# Tuning a nanobody against an NlpC/P60 family protein

The site posed a problem of mixed chemistry: aspartates, lysines and exposed hydrophobic side chains lay close together across loops and helices, so a binder had to match both charge and shape. The target was an NlpC/P60 family protein from Stoquefichus, possibly a single domain of it.

Target sequence: MKVNDFIAKAKEIEKMKTKYQLGKFMNSKTSDGTYLVDCSGLVKGILWGYPEKGKYGNNDIPDINANTMIKKCSQVTTDFKKLKPGWLVWMEGHIGIYVGDGVVIESSPKWKGCVQKSYPRGCAVANTKKLNERTWTQCGCFDKYIKY

Starting nanobody: QVQLQESGGGLVQAGGSLRLSCAASGRTFRDYHAGWFRQAPGKEREFVATINYNGGYTYYTDSVKGRFTISRDNAKNTVYLQMNSLKPDDTAVYYCAASDDFRGAQEPPSGDNYWGQGTQVTVSS

Predicted starting complex, target first:
């Protein structure tokens, strides 16, 4: 998947009805059409083609969690000045998608689904790890599985 | 780092049952997929069963489907293989493995990163 398509899909999903559920990757939904997704499920679910015509493990994308995703990134850094659109942002046990302009899209119980937030306002500033009201500890390029 | 220790092997009569355990060291085991492999004398190590990091997905080689069950308890850092209806052909050294490369239910895992020392299972006729 090209990085621009990955970013576009993340933005599309943020506008949908979503709810956080551990172990889900948009492979199921509630009776009212709300898709179920966890933090790593957002990343791998998009790469597998969910919510539409996805298949579990599609495109040789491994079924891995947030901690494993950051370890498989290249250019892993604590220096958020290097953060680029389509990179992953990580903290212990949690992962999000940087979509540019200081914006992270993530699925979290805090938001009851996938959300787009900036924190602080316009927070593309490299010295602030506070994106989406979180202090992220690392970021990295998921270029093993995404074409940047 | 992950270190793996198998237990529960032994001698059992055909039709019997055994439960293998794999104890893992380290807090990161819950981030890894786990699996069981086996090696009979003079044969290559073969895939038996795998389970994803959260226990939501399992995959079995055809010869053990319906007889063997893989499970995990991440609170105890342990993976189990319940082996029922054992046959002499199940005789092997059984190895626990942990990997960060799980390709899903369509194919067995590849690229296992860590191995246990193995436990002998012997099924007599």
């Amino acid at each position: 998947m090209k990085v621009n398509d990955f970013i576009a899909k993340a933005k599309e999903i943020e506008k949908m009805k979503t709810k956080y559920q551990l172990g889900k990757f948009m492979n199921s939904k509630t009776s009212d059409g709300t898709y179920l997704v966890d933090c790593s499920g957002l990343v791998k679910g998009i790469l597998w083609g969910y919510p539409e015509k996805g298949k579990y493990g599609n495109n040789d994308i491994p079924d891995i969690n947030a901690n494993t995703m950051i370890k498989k990134c290249s250019q892993v850094t604590t220096d958020f000045k290097k953060l680029k659109p389509g990179w992953l942002v990580w903290m212990e046990g949690h992962i999000g998608i940087y979509v540019g302009d200081g914006v992270v899209i993530e699925s979290s119980p805090k938001w009851k689904g996938c959300v787009q937030k900036s924190y602080p306002r316009g927070c593309a500033v490299a010295n602030t790890k506070k994106l989406n009201e979180r202090t992220w500890t690392q970021c990295g390029c998921f270029d093993k599985y995404i074409k940047y | 780092q992950v270190q793996l220790q198998e237990s529960g092997g032994g001698l059992v009569q055909a039709g019997g049952s055994l439960r293998l355990s794999c104890a893992a060291s380290g807090r990161t085991f819950r981030d890894y997929h786990a699996g069981w492999f086996r090696q009979a004398p003079g044969k290559e190590r073969e895939f038996v069963a795998t389970i994803n990091y959260n226990g939501g997905y399992t995959y079995y080689t055809d010869s053990v489907k319906g007889r063997f069950t893989i499970s995990r308890d991440n609170a105890k850092n342990t993976v189990y293989l319940q082996m029922n209806s054992l046959k002499p052909d199940d005789t092997a050294v059984y190895y626990c493995a942990a990997s960060d490369d799980f390709r899903g239910a369509q194919e067995p895992p590849s690229g296992d990163n860590y191995w246990g020392q193995g436990t002998q299972v012997t099924v007599s006729s």

All structures and binding changes here were computed, not measured. Numbering runs sequentially along each chain, without an antibody scheme. Each variant was built on the baseline, the best design so far, and compared with it.

## 1. Asp31→Thr + Asn52→Asp + Phe102→Arg

With these mutations, the predicted hold on the target loosened sharply, and no reliable pose emerged. Binder Asp31 (CDR1) had hydrogen-bonded to target Asn65 and Asn67, and Asn52 (CDR2) to target Asp63. Phe102 (CDR3) had rested against target Tyr56. Three contacts were altered together, so none could be blamed alone.

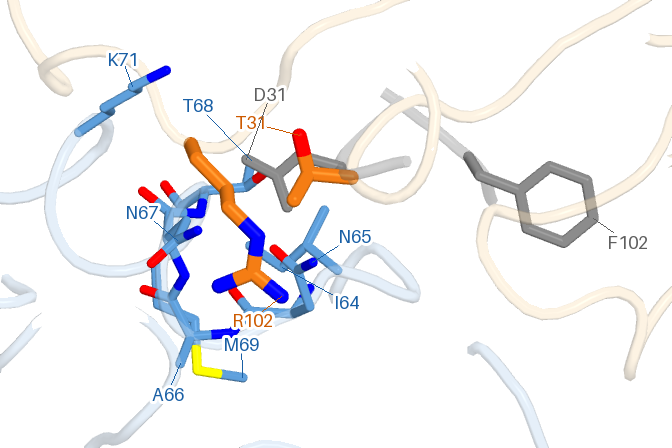
Phe102→Arg and Asp31→Thr overlaid on the baseline pose near target Asn65, Asn67 and Thr68, with old side chains gray, new ones orange and target residues blue. These views use one predicted model apiece and draw its polar contacts as dashes; the text goes by what most predictions agree on, which may be fewer bonds.

## 2. Asp31→Pro + Tyr57→Phe

For this pair, the computed verdict was strongly unfavorable, with no dependable pose. Proline could not supply Asp31's side-chain hydrogen bonds and may have strained CDR1. Phenylalanine retained the CDR2 ring that had lain against target Phe25 and Tyr56, making proline the likelier cause.

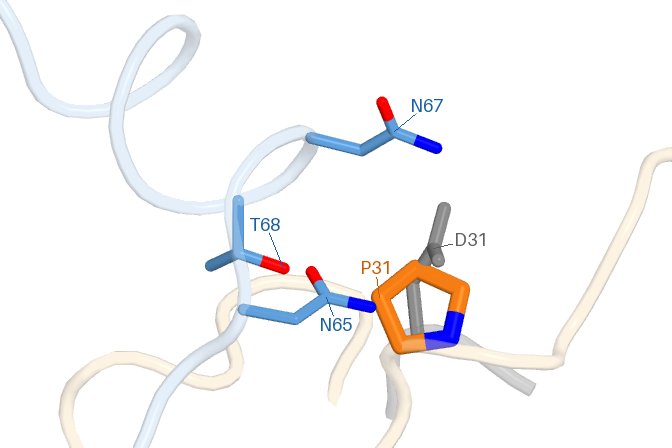
Asp31→Pro overlaid on the baseline pose beside target Asn65, Asn67 and Thr68.

## 3. Arg30→Tyr + Asp101→Ser + Glu107→Gln

This mutant's predicted binding was greatly diminished, its placement uncertain. Binder Arg30 had only grazed target Asn65, Asp101 had brushed target Pro62, and Glu107 had lacked a steady partner. Such sparse contacts did not explain the loss.

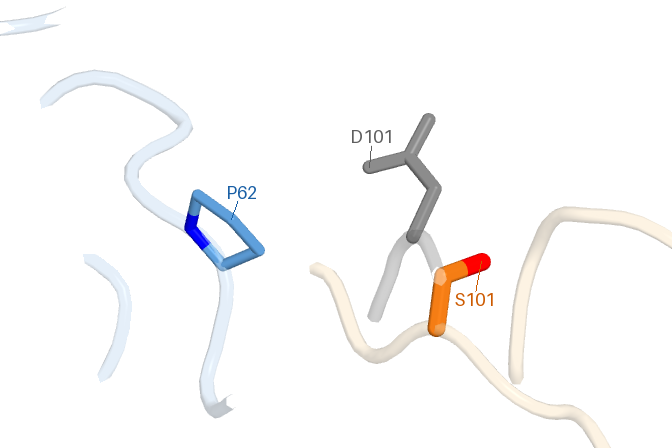
Asp101→Ser beside target Pro62.

## 4. Asn52→Ser + Gly56→Val + Glu107→Tyr

Given these changes, the modelled grip loosened. The shorter Ser52 lost the hydrogen bond to target Asp63, Val56 scarcely reached target Leu22 and Gly23, and Tyr107 found no steady partner. Binder Tyr57 and Phe102 both left target Tyr56. New contacts, from Tyr57 to the target's Gly23 backbone and from binder Arg103 to target Asp60, apparently did not compensate.

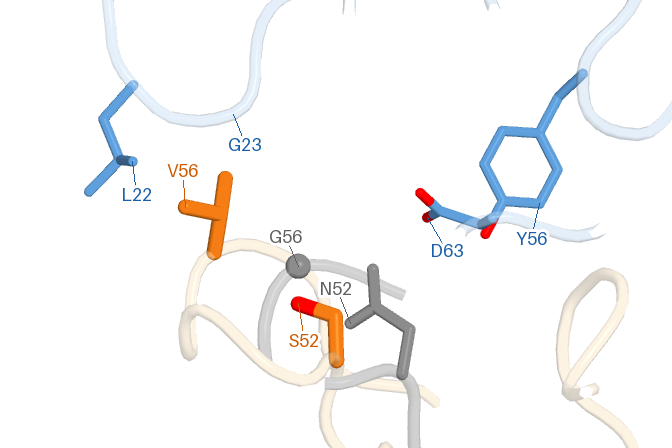
Asn52→Ser and Gly56→Val with target Leu22, Gly23, Tyr56 and Asp63.

## 5. Asn52→Asp + Ala105→Gly

Here the predicted verdict was heavily unfavorable, without a trustworthy pose. Binder Ala105 had made no lasting contact. Asp52 replaced a hydrogen-bond donor with a negative charge facing target Asp63, a plausible source of repulsion, though glycine could also have loosened CDR3.

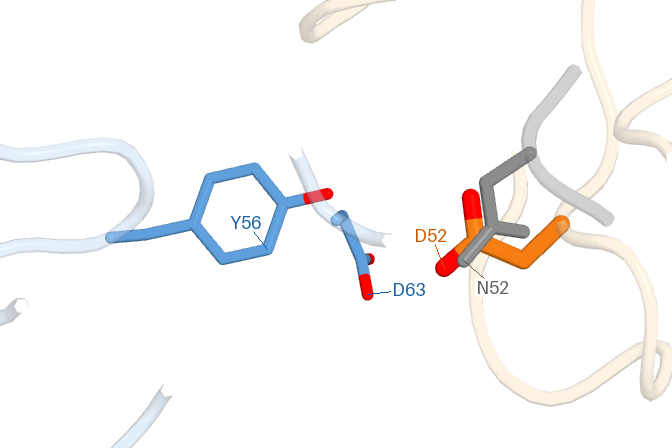
Asn52→Asp near target Tyr56 and Asp63.

## 6. Tyr53→Glu

In this single mutant, computed binding fell steeply and no convincing pose remained. Tyr53, in CDR2, had hydrogen-bonded to target Lys44 and packed against Asp63, Ile64 and Asn65. Glutamate might have paired with the lysine, but it removed the ring and brought like charge toward Asp63.

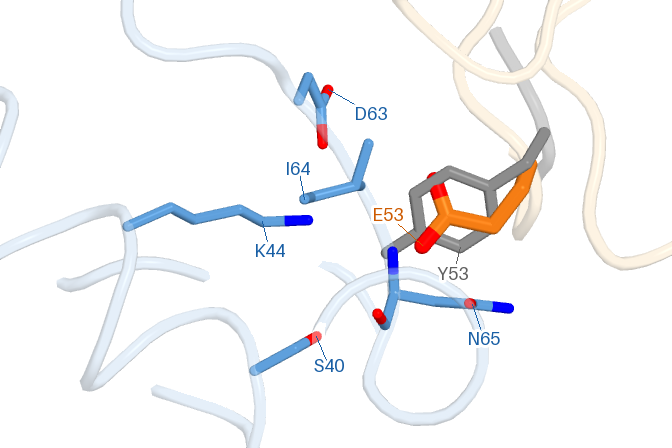
Tyr53→Glu among target Lys44, Asp63, Ile64 and Asn65.

## 7. Asp31→Tyr + Tyr53→Asp

With both present, the predicted hold weakened drastically and the pose was unresolved. Binder position 53 again traded its ring for an acid, while a bulky ring replaced the small partner of target Asn65 and Asn67. Either could have been enough.

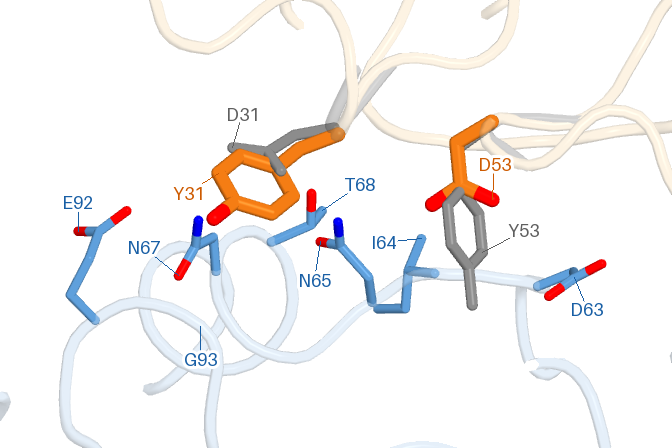
Tyr53→Asp and Asp31→Tyr overlaid on the baseline pose near target Asp63, Asn65 and Asn67.

## 8. Tyr57→Trp + Phe102→Val + Gln106→Pro

The modelled verdict on this trio was strongly unfavorable, with no settled pose. Both binder rings contacting target Tyr56 changed, one growing and the other giving way to a small branched group, which probably spoiled the fit. Gln106 had no steady contact, but proline may have reshaped CDR3.

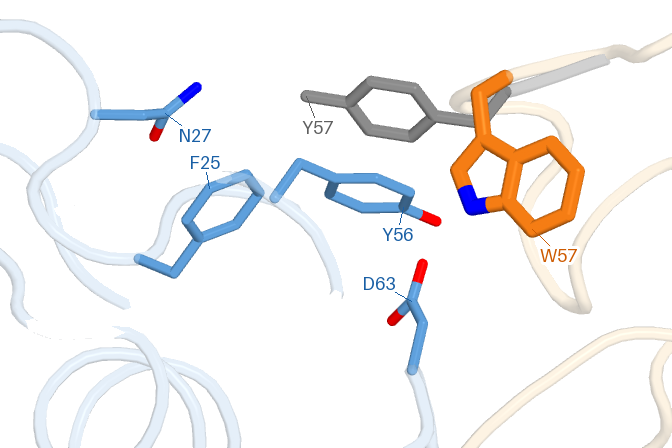
Tyr57→Trp overlaid on the baseline pose near target Phe25 and Tyr56.

## 9. Tyr57→Phe + Asp101→Glu

This mutant's predicted binding was enhanced, and it became the baseline. Phe57 kept the packing on target Phe25 and Tyr56. Where Asp101 had only skimmed target Pro62, glutamate, one methylene longer, packed against it and formed salt bridges with target Lys72 and Lys144. Binder Asp100 and Arg103 gained salt bridges to target Lys71 and Asp60, respectively, while Tyr53 left target Ile64. Extra reach plausibly helped, although neither mutation was tested alone.

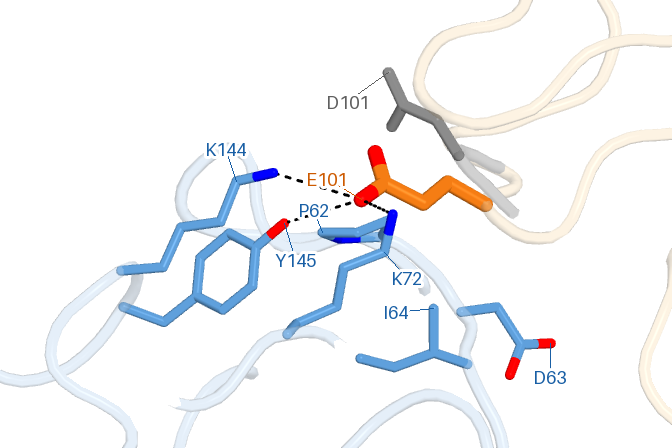
Asp101→Glu with target Pro62, Lys72 and Lys144.

## 10. Arg103→Gly

With glycine here, the expected hold loosened severely, leaving no credible pose. Binder Arg103 had formed a salt bridge with target Asp60 and lain against Pro62. Glycine offered neither charge nor packing surface, and probably made CDR3 more flexible.

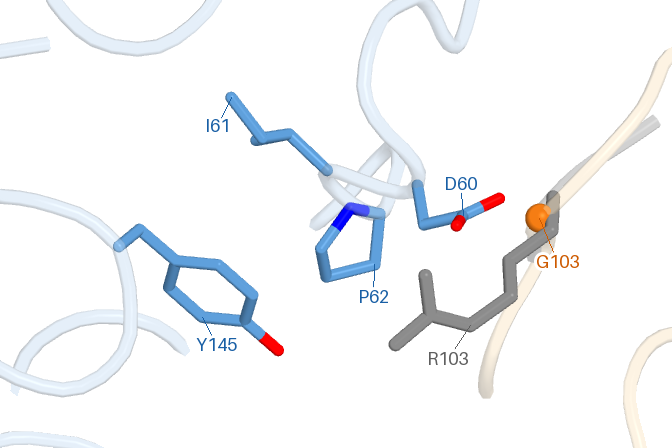
Arg103→Gly beside target Asp60 and Pro62.

## 11. Arg30→Thr + Phe102→Tyr + Glu107→Tyr

For this combination, the computed verdict was favorable, and all three were carried forward. Like phenylalanine, Tyr102 packed on target Tyr56 and Asp63 and kept a backbone-to-backbone hydrogen bond with Asp63. Thr30 still only grazed target Asn65, and Tyr107 had no steady partner. These unchanged contacts left the gain unexplained.

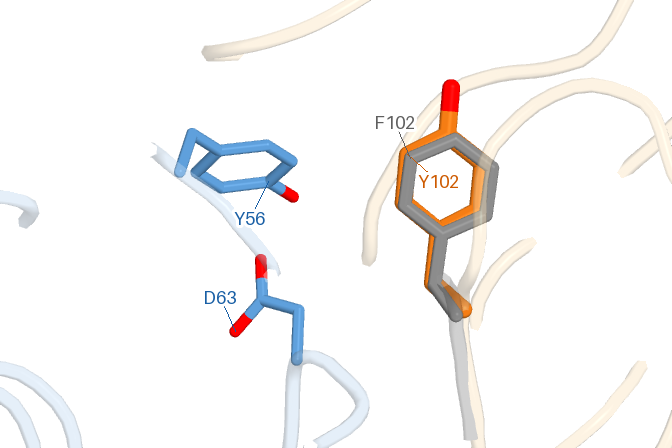
Phe102→Tyr against target Tyr56 and Asp63.

## 12. Tyr53→Lys + Phe57→Leu + Arg103→Ser

This mutant's modelled binding was sharply diminished, with no reliable placement. Lys53 put a positive charge where tyrosine had bonded to target Lys44, Leu57 removed the ring against target Phe25 and Tyr56, and Ser103 gave up the charge pairing with target Asp60. All three may have contributed.

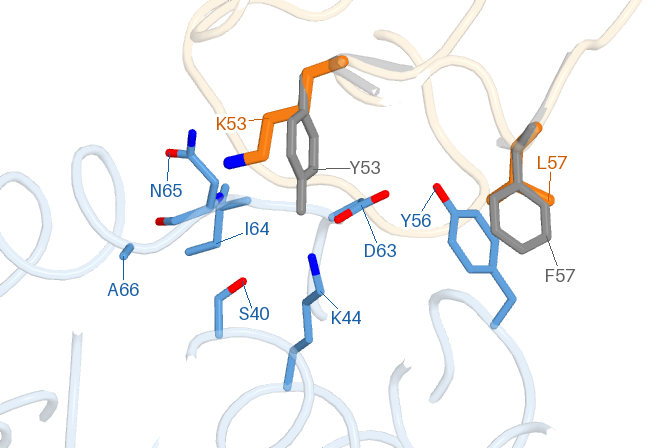
Tyr53→Lys and Phe57→Leu overlaid on the baseline pose near target Lys44, Tyr56 and Asp63.

## 13. Asn54→Met + Glu101→Asp

With this pair, the predicted grip slackened greatly and the pose became uncertain. Binder Asn54 had only brushed target Gly23. Shortening Glu101 probably drew its charge away from target Lys72 and Lys144, though methionine's share was unknown.

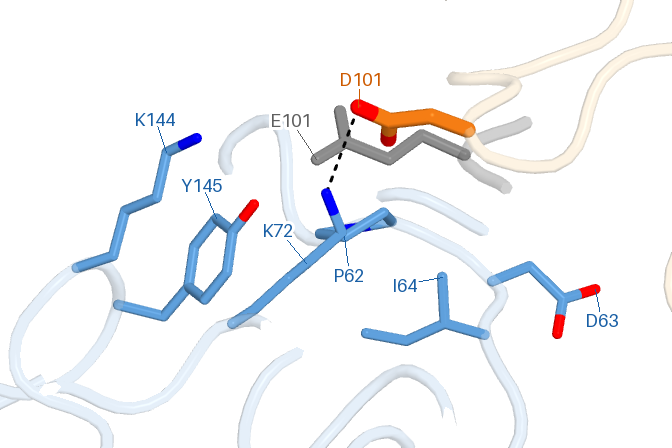
Glu101→Asp with target Pro62, Lys72 and Lys144.

## 14. Asp31→Arg + Asp100→Ser + Tyr102→Asn

The computed verdict was deeply unfavorable, with no dependable pose. Binder Asp100 had paired with target Lys71 and Lys72, which neutral serine could not do electrostatically. Arg31 reversed the charge beside target Asn65 and Asn67, and Asn102 removed the ring on target Tyr56. Their effects could not be separated.

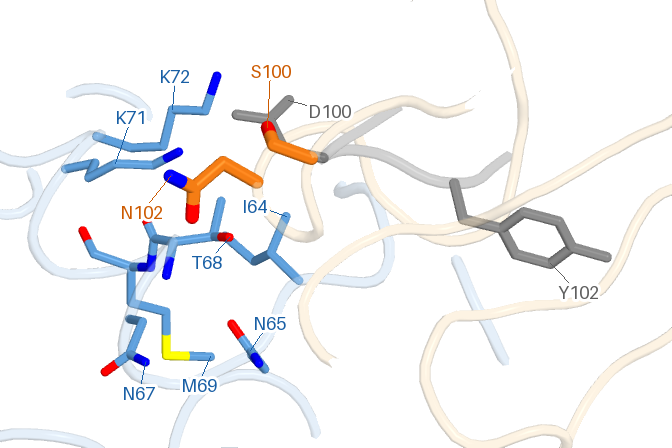
Asp100→Ser and Tyr102→Asn overlaid on the baseline pose near target Thr68, Lys71 and Lys72.

## 15. Asn54→Leu

This mutant's predicted binding was enhanced, and it became the baseline. Where asparagine had hardly reached target Gly23, leucine packed against target Leu22. The gain belonged to this one CDR2 mutation and probably came from burying hydrophobic surface.

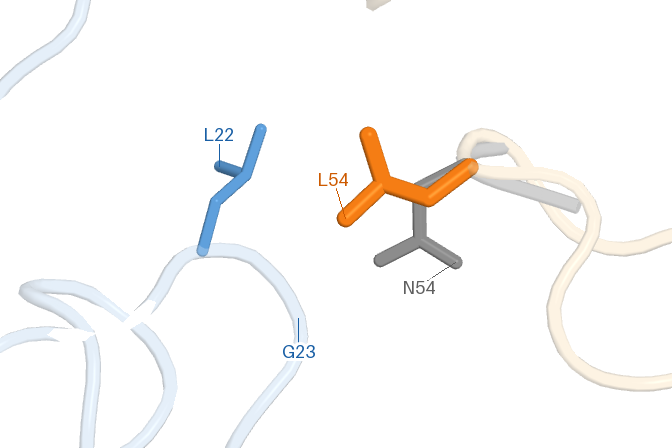
Asn54→Leu beside target Leu22 and Gly23.

## 16. Asn52→Asp + Leu54→Val + Phe57→Tyr

With these three, the modelled hold loosened sharply. Asp52 sat close to the like charge of target Asp63, while Val54 still packed on target Leu22. Tyr57 kept target Phe25 and hydrogen-bonded to Asn27 but left Tyr56. Binder Tyr53 gained a hydrogen bond to target Ser40, yet Asp100 lost its salt bridge to target Lys72, and Glu101 lost target Lys144 and Ile64. Repulsion was a likely contributor, since every Asp52 variant fared badly, though none isolated it.

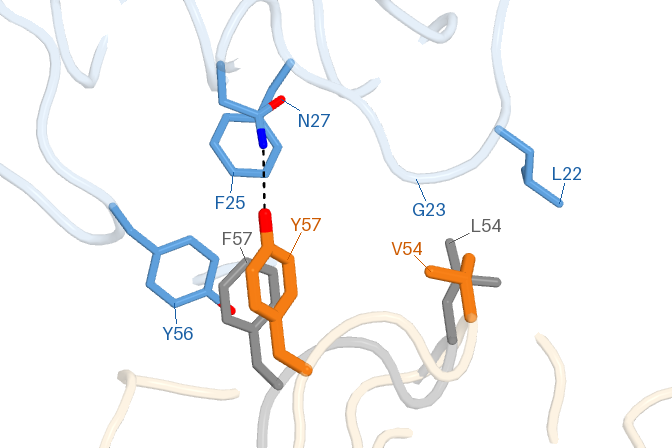
Phe57→Tyr and Leu54→Val with target Leu22, Phe25, Asn27 and Tyr56.

## What this target wants from a binder

Variant 15 was best overall, with a confidently modelled interface and far better predicted binding than the start. It carried Arg30→Thr + Asn54→Leu + Tyr57→Phe + Asp101→Glu + Phe102→Tyr + Glu107→Tyr.

Final sequence: QVQLQESGGGLVQAGGSLRLSCAASGRTFTDYHAGWFRQAPGKEREFVATINYLGGFTYYTDSVKGRFTISRDNAKNTVYLQMNSLKPDDTAVYYCAASDEYRGAQYPPSGDNYWGQGTQVTVSS

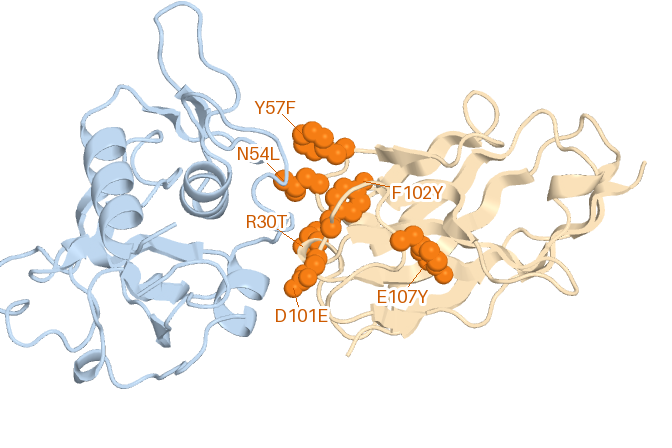
The final complex, with the target pale blue, the binder pale orange and mutated side chains as orange spheres.

The predictions favored complementary charges in CDR3: Asp100 facing target Lys72, the longer Glu101 reaching Lys72 and Lys144, and Arg103 meeting Asp60. They favored binder rings at 53, beside target Lys44 and Asn65, and at 57 and 102, against target Tyr56, with leucine at 54 covering target Leu22. Binder Asp31 supplied hydrogen bonds to target Asn65 and Asn67, while His33, never varied, and Asn52 bonded to target Asp63.

The predictions disfavored acids at binder positions 52 and 53 near target Asp63, loss of those rings, and shorter side chains at 101 or 103. The evidence was most direct for Tyr53, Leu54 and Arg103, the positions tested by single mutations.